# Tuning a minibinder against a Glycomyces exonuclease

The starting design is a 92-residue minibinder modelled against a 3'-5' exonuclease from a Glycomyces species, whose sequence here may cover just one domain. Every structure and outcome below comes from computation, with no laboratory measurement behind it.

Target: EPRFVAQPDEQSEVEAVVDQVVAWAEAGSELNSIVVCMPNGKAIRRHVEAIEAAGLPALAVRDEVPEDDAVHVTTVNGLKGTEYHRVVITGVGAKRYPRRFATDLAQTDPIAHAQAIERERNLLFVALTRACRELTVVWSGEPSPLLNQG

Starting binder: HLLNREGKIIKLTLEKDESIDLDMYQEYAEIIDRGDEIEIIIEFSGLDTEEQFEKKKQIAILMLKGMLDDVEDDNPVVPKIKDAIEEVKALN

The two are predicted to dock like this:
């Protein structure tokens, strides 16, 4: 049921995210029922700007879930247990997830490393369960190893 | 005497930002919610060996760099986190 979308580079990845959001909006979805989320906050503004450039209002969600009629953009951690009808998870290629803190622990403390990787796996699982109706997962390059649980 | 570093802590106070994944970091620092701000306390005191002290420094630096990765480069917390990294590096 989830839709998986591999892209060749980061620009194409952002474009695929926007295309999915636009398709949902054109199909009549309420904008504030749509969320785009990513592991790192560095890309939030880029996605807000890209959605706005496509003609849709978008808001970064940092603390409180706004009621504004706009597409929400946030981090995986910032979802706060709120379910959305339609979710795009992006930024989950092998270069971006698991996050650097988790992967860099391997040389310093292998036990802490294993724990951090498990936390990354659990966080991704939670994000994957936030969509009530539709879920799209987008990445560039190779997919994160945590998407291939087998 | 393995180590005499009693009372050594690194503390930083940041405006709350949900982008920072505090659940990831709470195993490595004490995190106190002060309302509009959070306080992050990294304790280096105790009778640690030099090896344990250096390991703690390395993990603290990795954690703080992870927090930098969680936020945009122009976020007001960035300079405070960078200052904390330098404080940890300078600890002896």
């Amino acid at each position: 049921e989830p839709r998986f979308v591999a892209q060749p580079d980061e620009q194409s990845e952002v474009e695929a995210v926007v295309d999915q959001v636009v398709a949902w909006a054109e199909a009549g979805s309420e904008l504030n029922s749509i969320v785009v989320c990513m592991p790192n906050g560095k890309a939030i503004r880029r996605h807000v700007e890209a959605i706005e450039a496509a003609g849709l209002p978008a808001l970064a969600v940092r603390d409180e879930v706004p009621e504004d009629d706009a597409v929400h953009v946030t981090t995986v951690n910032g979802l706060k247990g709120t379910e959305y009808h339609r979710v795009v998870i992006t930024g989950v290629g092998a270069k971006r997830y698991p996050r650097r803190f988790a992967t860099d622990l391997a040389q310093t403390d292998p036990i802490a490393h294993a724990q951090a990787i498990e936390r990354e796996r659990n966080l991704l699982f939670v994000a994957l369960t936030r969509a009530c109706r539709e879920l799209t997962v987008v990445w560039s390059g190779e997919p994160s190893p945590l998407l291939n649980q087998g | 005497h393995l180590l005499n570093r009693e009372g050594k802590i690194i503390k930083l106070t940041l405006e709350k930002d949900e982008s920072i994944d505090l659940d990831m970091y709470q195993e490595y620092a004490e995190i106190i919610d002060r309302g509009d701000e959070i306080e992050i306390i990294i304790e280096f005191s105790g009778l640690d060996t030099e090896e344990q002290f250096e390991k703690k420094k390395q993990i603290a630096i990795l954690m703080l760099k992870g927090m930098l990765d969680d936020v945009e480069d122009d976020n007001p917390v960035v300079p405070k986190i960078k200052d904390a990294i330098e404080e940890v590096k300078a600890l002896n």

The binder's M24, Y25, Y28, L62 and M63 gather around the target's F101, on a helical stretch that also presents D104, L105 and T108. To one side, the binder's acidic D69, D70, E72, D73 and D74 face the target's basic K42, R45, R99 and R100. A binder loop carrying E18 and D21 runs past the target's R62, D63 and N77.

Mutations always refer to the binder. Each variant is built on the current lead and compared with it, beginning with the starting design.

## The second helix and its surroundings

The binder's Q58, in its second helix, only grazes the target's T108. Is the Q58T variant predicted to bind the target worse?

Result: No, about equally. Threonine settles against T108, but this small contact seems to add little, and the lead is unchanged.

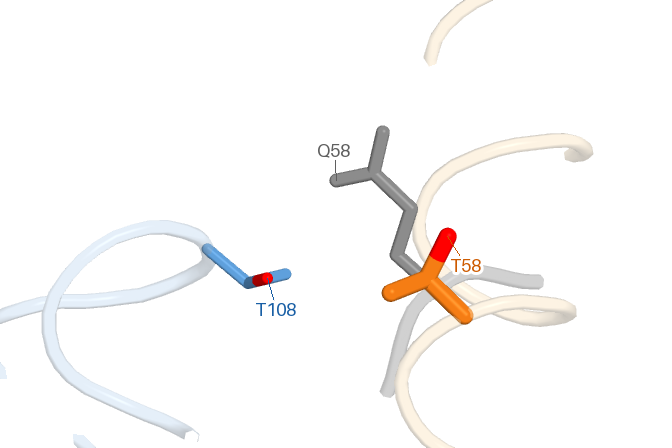
Q58T beside the target's T108, with the old side chain in gray, the new one in orange and target residues in blue. Each close-up shows one of several predicted models, with close polar atoms joined by dashes; the description keeps to bonds found in a majority of the models.

The binder's L22, in the first helix, has no steady target contact. Its K55 forms a salt bridge with the target's D109, and its loop residue D73 forms one with the target's K42. Judge L22E+K55A+D73N: does predicted binding drop?

Result: Yes, it drops, and the variant is set aside. E22 still touches nothing, A55 only brushes the target's T108, and N73 hardly reaches K42. Losing both charge pairs is a plausible cause, though no single mutation can be blamed.

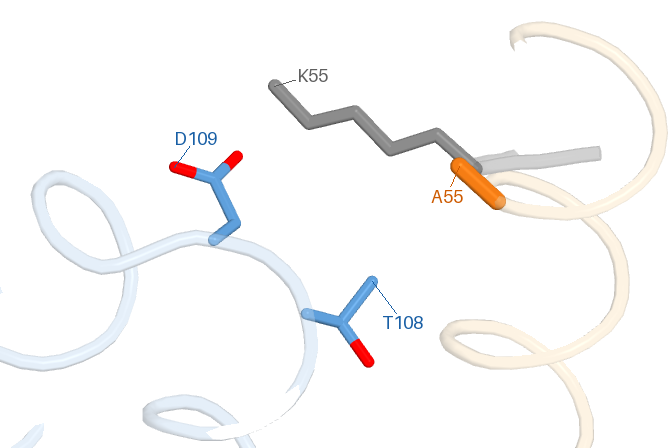
K55A with the target's T108 and D109.

The binder's L62, in the second helix, rests against the target's F101, D104 and L105. With L62R, does the binder become less sticky in the model?

Result: Yes, far less sticky, so leucine stays. The arginine still meets F101 and D104 and hydrogen-bonds to the target's Q107, but loses L105. A polar, charged tip probably suits this partly greasy surface poorly.

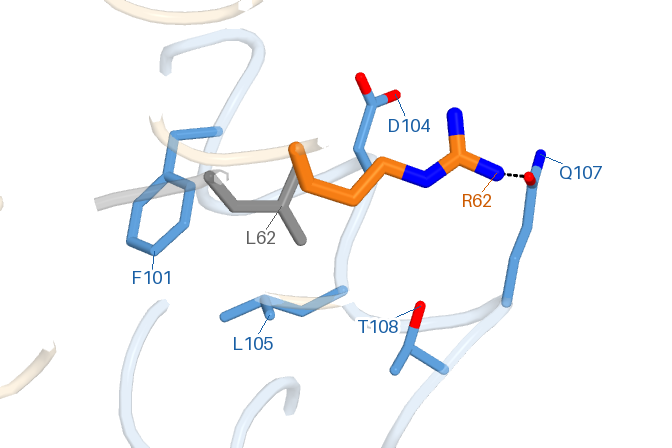
L62R among the target's F101, D104, L105, Q107 and T108.

## The first helix

Back at the binder's L22, which makes no lasting contact with the target, should L22R be considered a predicted downgrade?

Result: No, essentially a lateral move, and it is not kept. The arginine finds no partner either. Elsewhere, backbone hydrogen bonds appear and the binder's E72 loses its salt bridge to the target's R45, with little net effect.

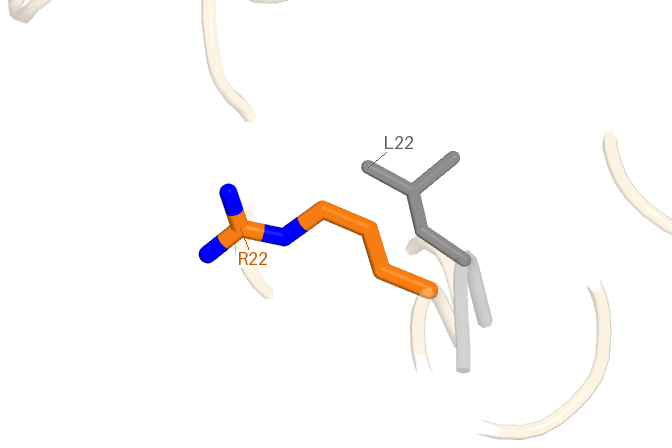
L22R, with no target residue close enough to draw.

Isoleucine keeps the hydrophobic character of that same unengaged leucine. Could L22I give the binder a tighter predicted hold?

Result: No, the modelled hold stays similar, and L22 remains. Isoleucine also makes no steady contact. This position likely tolerates both charged and greasy side chains because it sits outside the interface.

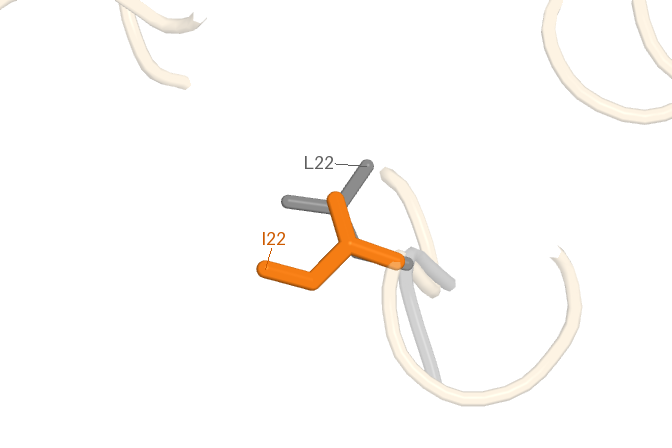
L22I, with no target residue within drawing range.

## The surface around the target's F101

The binder's L62 lies across the target's F101, D104 and L105. Is the L62Y variant predicted to bind worse?

Result: No, better, and it becomes the current lead. Tyrosine keeps all three contacts, reaches the target's T108, and hydrogen-bonds to both T108 and the backbone of D104. The binder's K65 also gains a backbone hydrogen bond with the target's R100. The ring probably preserves the nonpolar packing that arginine disturbed, while the hydroxyl adds polar anchoring without a charge.

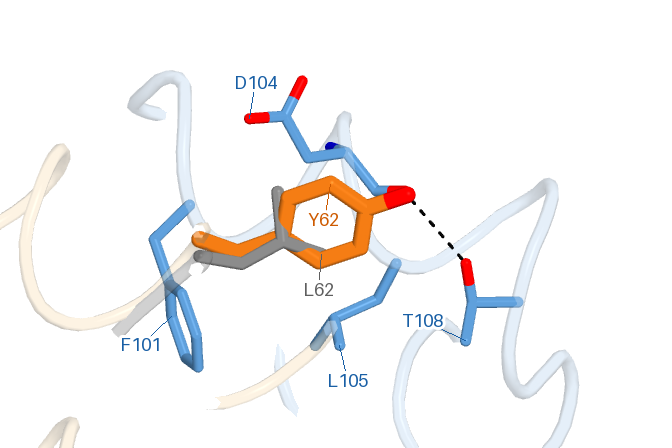
L62Y with the target's F101, D104, L105 and T108.

## The loops and the target's basic residues

In this lead, the binder's loop residue D17 skims the target's R62. Its D21 touches the target's N77 and forms salt bridges with R99 and R119, while its Q58 rests on T108. Judge D17E+D21H+Q58H: does computed binding drop?

Result: Yes, it drops, so the lead stands. H21 keeps N77 and hydrogen-bonds to the target's T75, but both of its salt bridges are gone. E17 has no steady partner, and H58 scarcely meets T108. Removing an acid from between two arginines is a likely cost, although this combination cannot prove it.

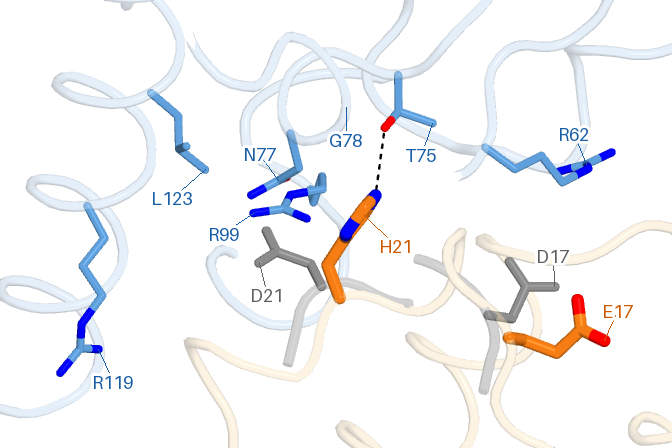
D21H and D17E near the target's R62, T75, N77, R99 and R119.

The binder's loop residue S19 lightly touches the target's R62, and its D69, in the second helix, pairs with R100. Its loop residue E72 lies against the target's K42 and R45, holding R45 by a salt bridge and a hydrogen bond to the backbone. With S19R+D69H+E72A, is the binder expected to become less sticky?

Result: Yes, much less sticky in the model, and the mutations are dropped. R19 touches the target's T75 but brings positive charge close to R62. H69 meets R100 without a salt bridge, and A72 retains only a faint contact with K42. All three make the binder more positive opposite a basic surface, which probably explains the loss.

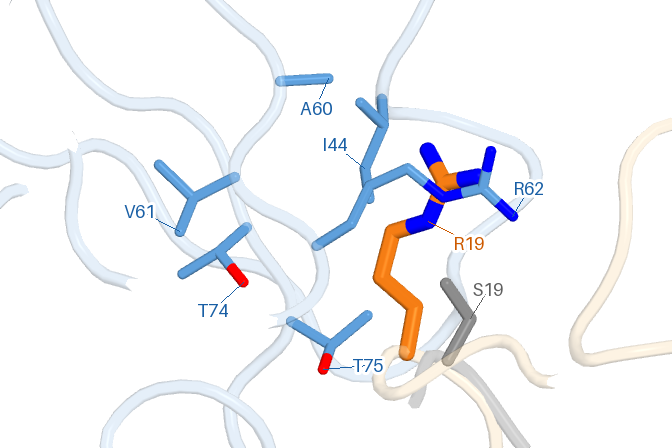
S19R near the target's R62, T74 and T75.

The binder's D69 bridges to the target's R100, while its E72 and the nearby loop residue D74 both bridge to R45. Should D69E+E72A+D74E count as a predicted downgrade?

Result: Yes, a large one, and the lead is unchanged. E69 preserves the R100 salt bridge, but A72 hardly touches K42 and E74 has no steady contact, so R45 loses both partners. E72A is shared with the previous variant, making it a suspect, though neither variant isolates it.

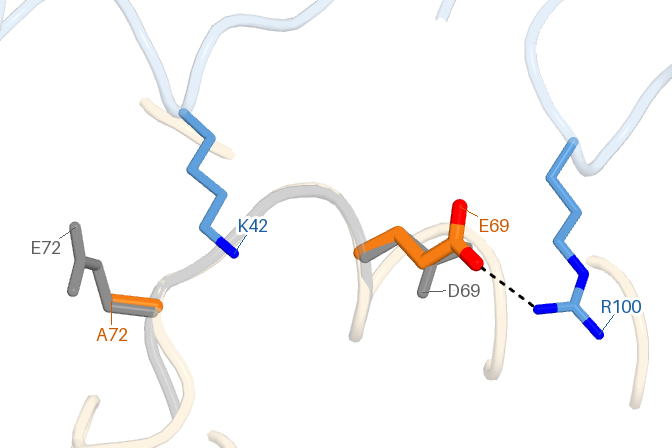
E72A and D69E with the target's K42 and R100, the old binder laid onto the new pose.

## The edges and the helical face

The binder's E30 sits on a strand, with no stable target contact. Could E30K give a tighter predicted hold?

Result: No, the modelled hold is similar, so E30 stays. Lysine finds no partner either, suggesting that a charge reversal matters little away from the contact surface.

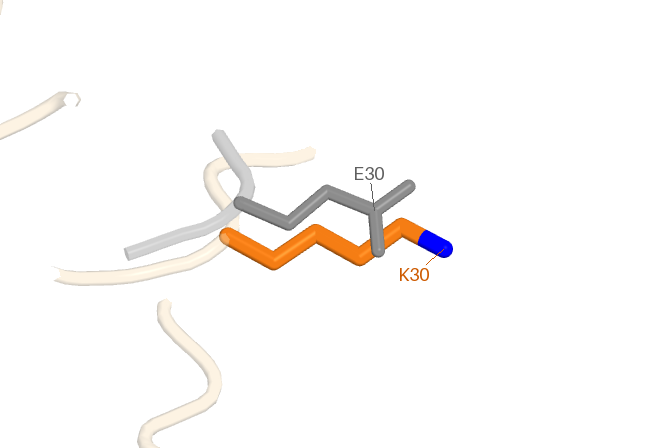
E30K, with no target residue near enough to show.

The binder's loop residue E18 lies against the target's R62 and the like-charged D63. Its D23, in the first helix, bridges to the target's K80, and its loop residue E27 grazes the target's Q115. Is E18Q+D23V+E27A predicted to bind worse?

Result: Yes, far worse, and it is not kept. Q18 retains both contacts without the charge repulsion, while V23 and A27 have no steady partners. Farther off, the binder's K55 loses its salt bridge to the target's D109, and its Y62 loses the hydrogen bond to D104. Removing three acids may weaken attraction to the basic site, but the contacts do not single out a cause.

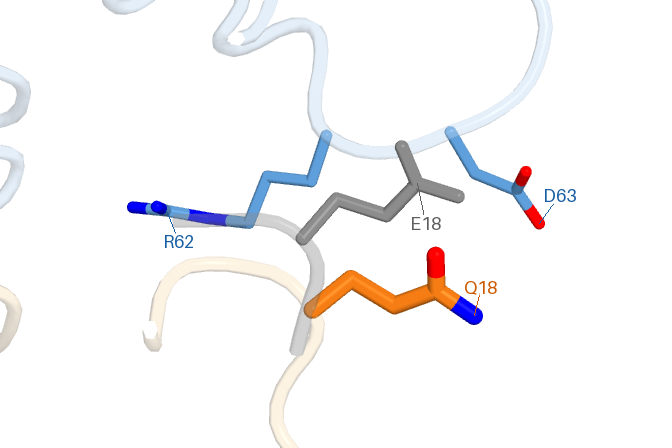
E18Q beside the target's R62 and D63.

The binder's S19 brushes the target's R62. In the second helix, its K55 pairs with the target's D109 and its M63 leans on F101. Judge S19A+K55L+M63Q: does predicted binding drop?

Result: Yes, sharply, and the lead stands. The variant cannot be placed on the target with confidence, so its contacts are unknown. Removing a charge partner for D109 while putting a polar group beside F101 could be responsible, but that is conjecture.

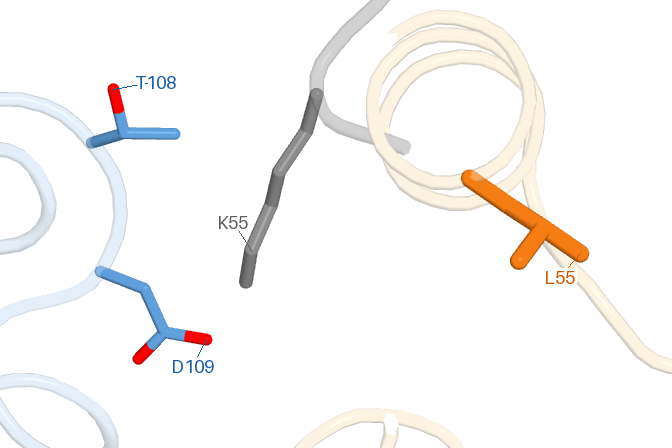
K55L with the target's T108 and D109, the variant laid onto the earlier design's pose.

The binder's E27 only just reaches the target's Q115, and its G66, in the second helix, only just reaches F101. The binder's own K80, in the third helix, has no steady target contact. With E27D+G66S+K80D, does the binder become less sticky in the model?

Result: No, it is predicted to be stickier, and all three mutations enter the current lead. S66 now sits against F101, while D27 and D80 have no steady partners. The binder's D17 gains a salt bridge with the target's R62, and its E18 a backbone hydrogen bond with that residue, though its D23 loses the bridge to the target's K80. Closer packing at F101 or a more negative binder could each help, and their shares cannot be separated.

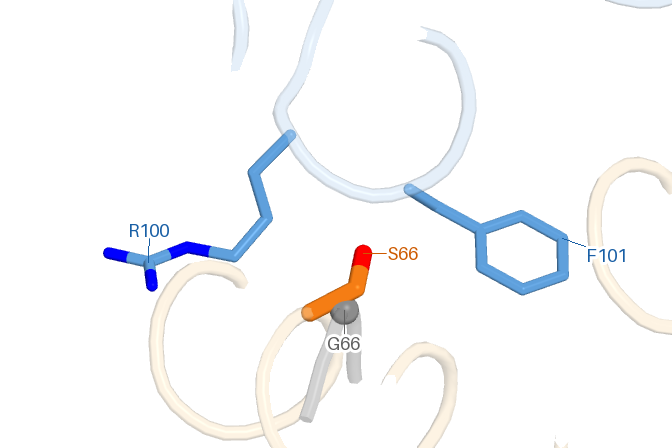
G66S beside the target's R100 and F101.

## Contacts with the target's R62 and its neighbors

The binder's E18 now touches the target's D63 and makes backbone hydrogen bonds with R62 and N77. Its Y62 spans the target's F101, D104, L105 and T108, and its S66 rests on F101. Should E18G+Y62L+S66G be considered a predicted downgrade?

Result: Yes, a large one, so the lead stays. L62 gives up T108 and both of tyrosine's hydrogen bonds, G66 only skims F101, and G18 trades its contacts for a backbone hydrogen bond with D63. Undoing L62Y probably contributes, given its earlier benefit alone, and glycine may also loosen the loop.

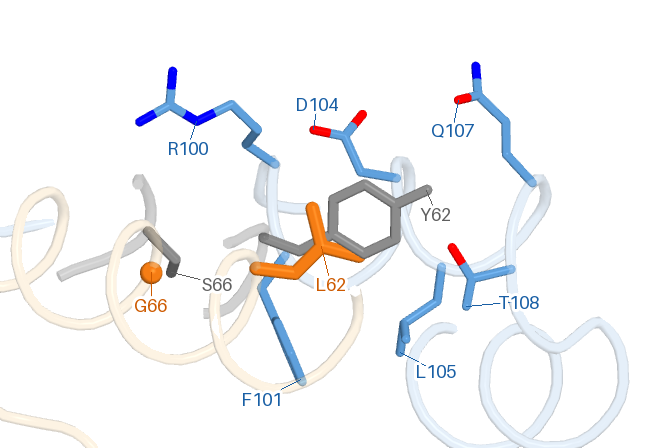
Y62L and S66G with the target's R100, F101, D104, L105 and T108.

The binder's E18 contacts the target's R62, D63 and N77. Could the shorter acid in E18D give a tighter predicted hold?

Result: No, the modelled hold stays similar, and E18 is retained. Aspartate makes the same contacts. The hydrogen bonds here run through the backbone, which likely explains why side-chain length matters little.

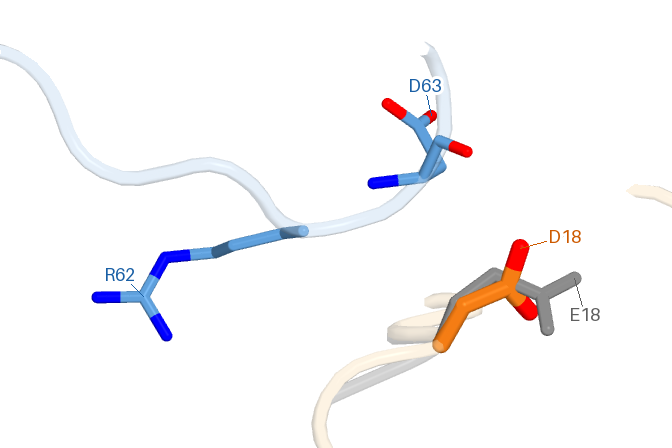
E18D next to the target's R62 and D63.

The binder's E72 lies against the target's K42 and R45, hydrogen-bonds to the R45 backbone, and forms salt bridges with R45 and R62. Is E72R predicted to bind worse?

Result: Yes, worse, and glutamate stays. Arginine loses those contacts and places its positive charge near R45. The binder's D17 and E18 also let go of the target's R62. This single mutation suggests that the basic cluster favors an acid here, consistent with both combinations containing E72A.

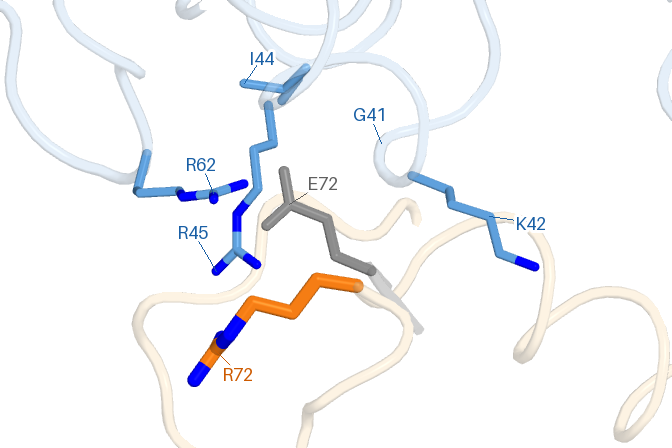
E72R among the target's G41, K42, I44, R45 and R62.

## What this target wants

The best design carries E27D+L62Y+G66S+K80D. It has a confidently modelled interface and is predicted to bind far better than the start.

Final binder: HLLNREGKIIKLTLEKDESIDLDMYQDYAEIIDRGDEIEIIIEFSGLDTEEQFEKKKQIAIYMLKSMLDDVEDDNPVVPDIKDAIEEVKALN

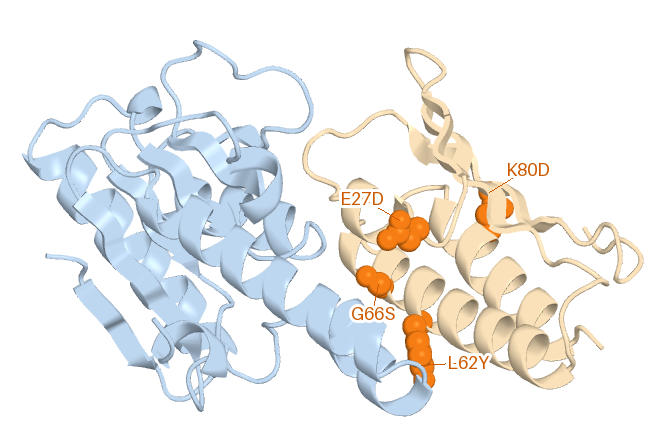
The final complex, with the target in pale blue, the binder in pale orange and the side chains that differ from the start as orange spheres.

The predictions favor a largely nonpolar cradle for the target's F101, built from the binder's M24, Y25, Y28, I59, Y62 and M63. Position 62 gives the clearest lesson: tyrosine, which both packs and hydrogen-bonds, outperforms leucine, while arginine falls far behind. Serine at 66 adds to the cradle, though its benefit is never isolated.

Around that center, the predictions favor complementary charge. The binder's E72 is the best-supported acid, facing the target's K42, R45 and R62. Its D17, D21, D69, D73 and D74 also pair with basic target residues, and its K55 with the target's D109, but these are only tested in combinations. Position 18 accepts either acid, while 22, 30 and 58 tolerate the single substitutions tried, without gain.

The changes to avoid, by these predictions, are arginine at binder position 62, positive charge facing the target's basic cluster, and removing several salt bridges at once.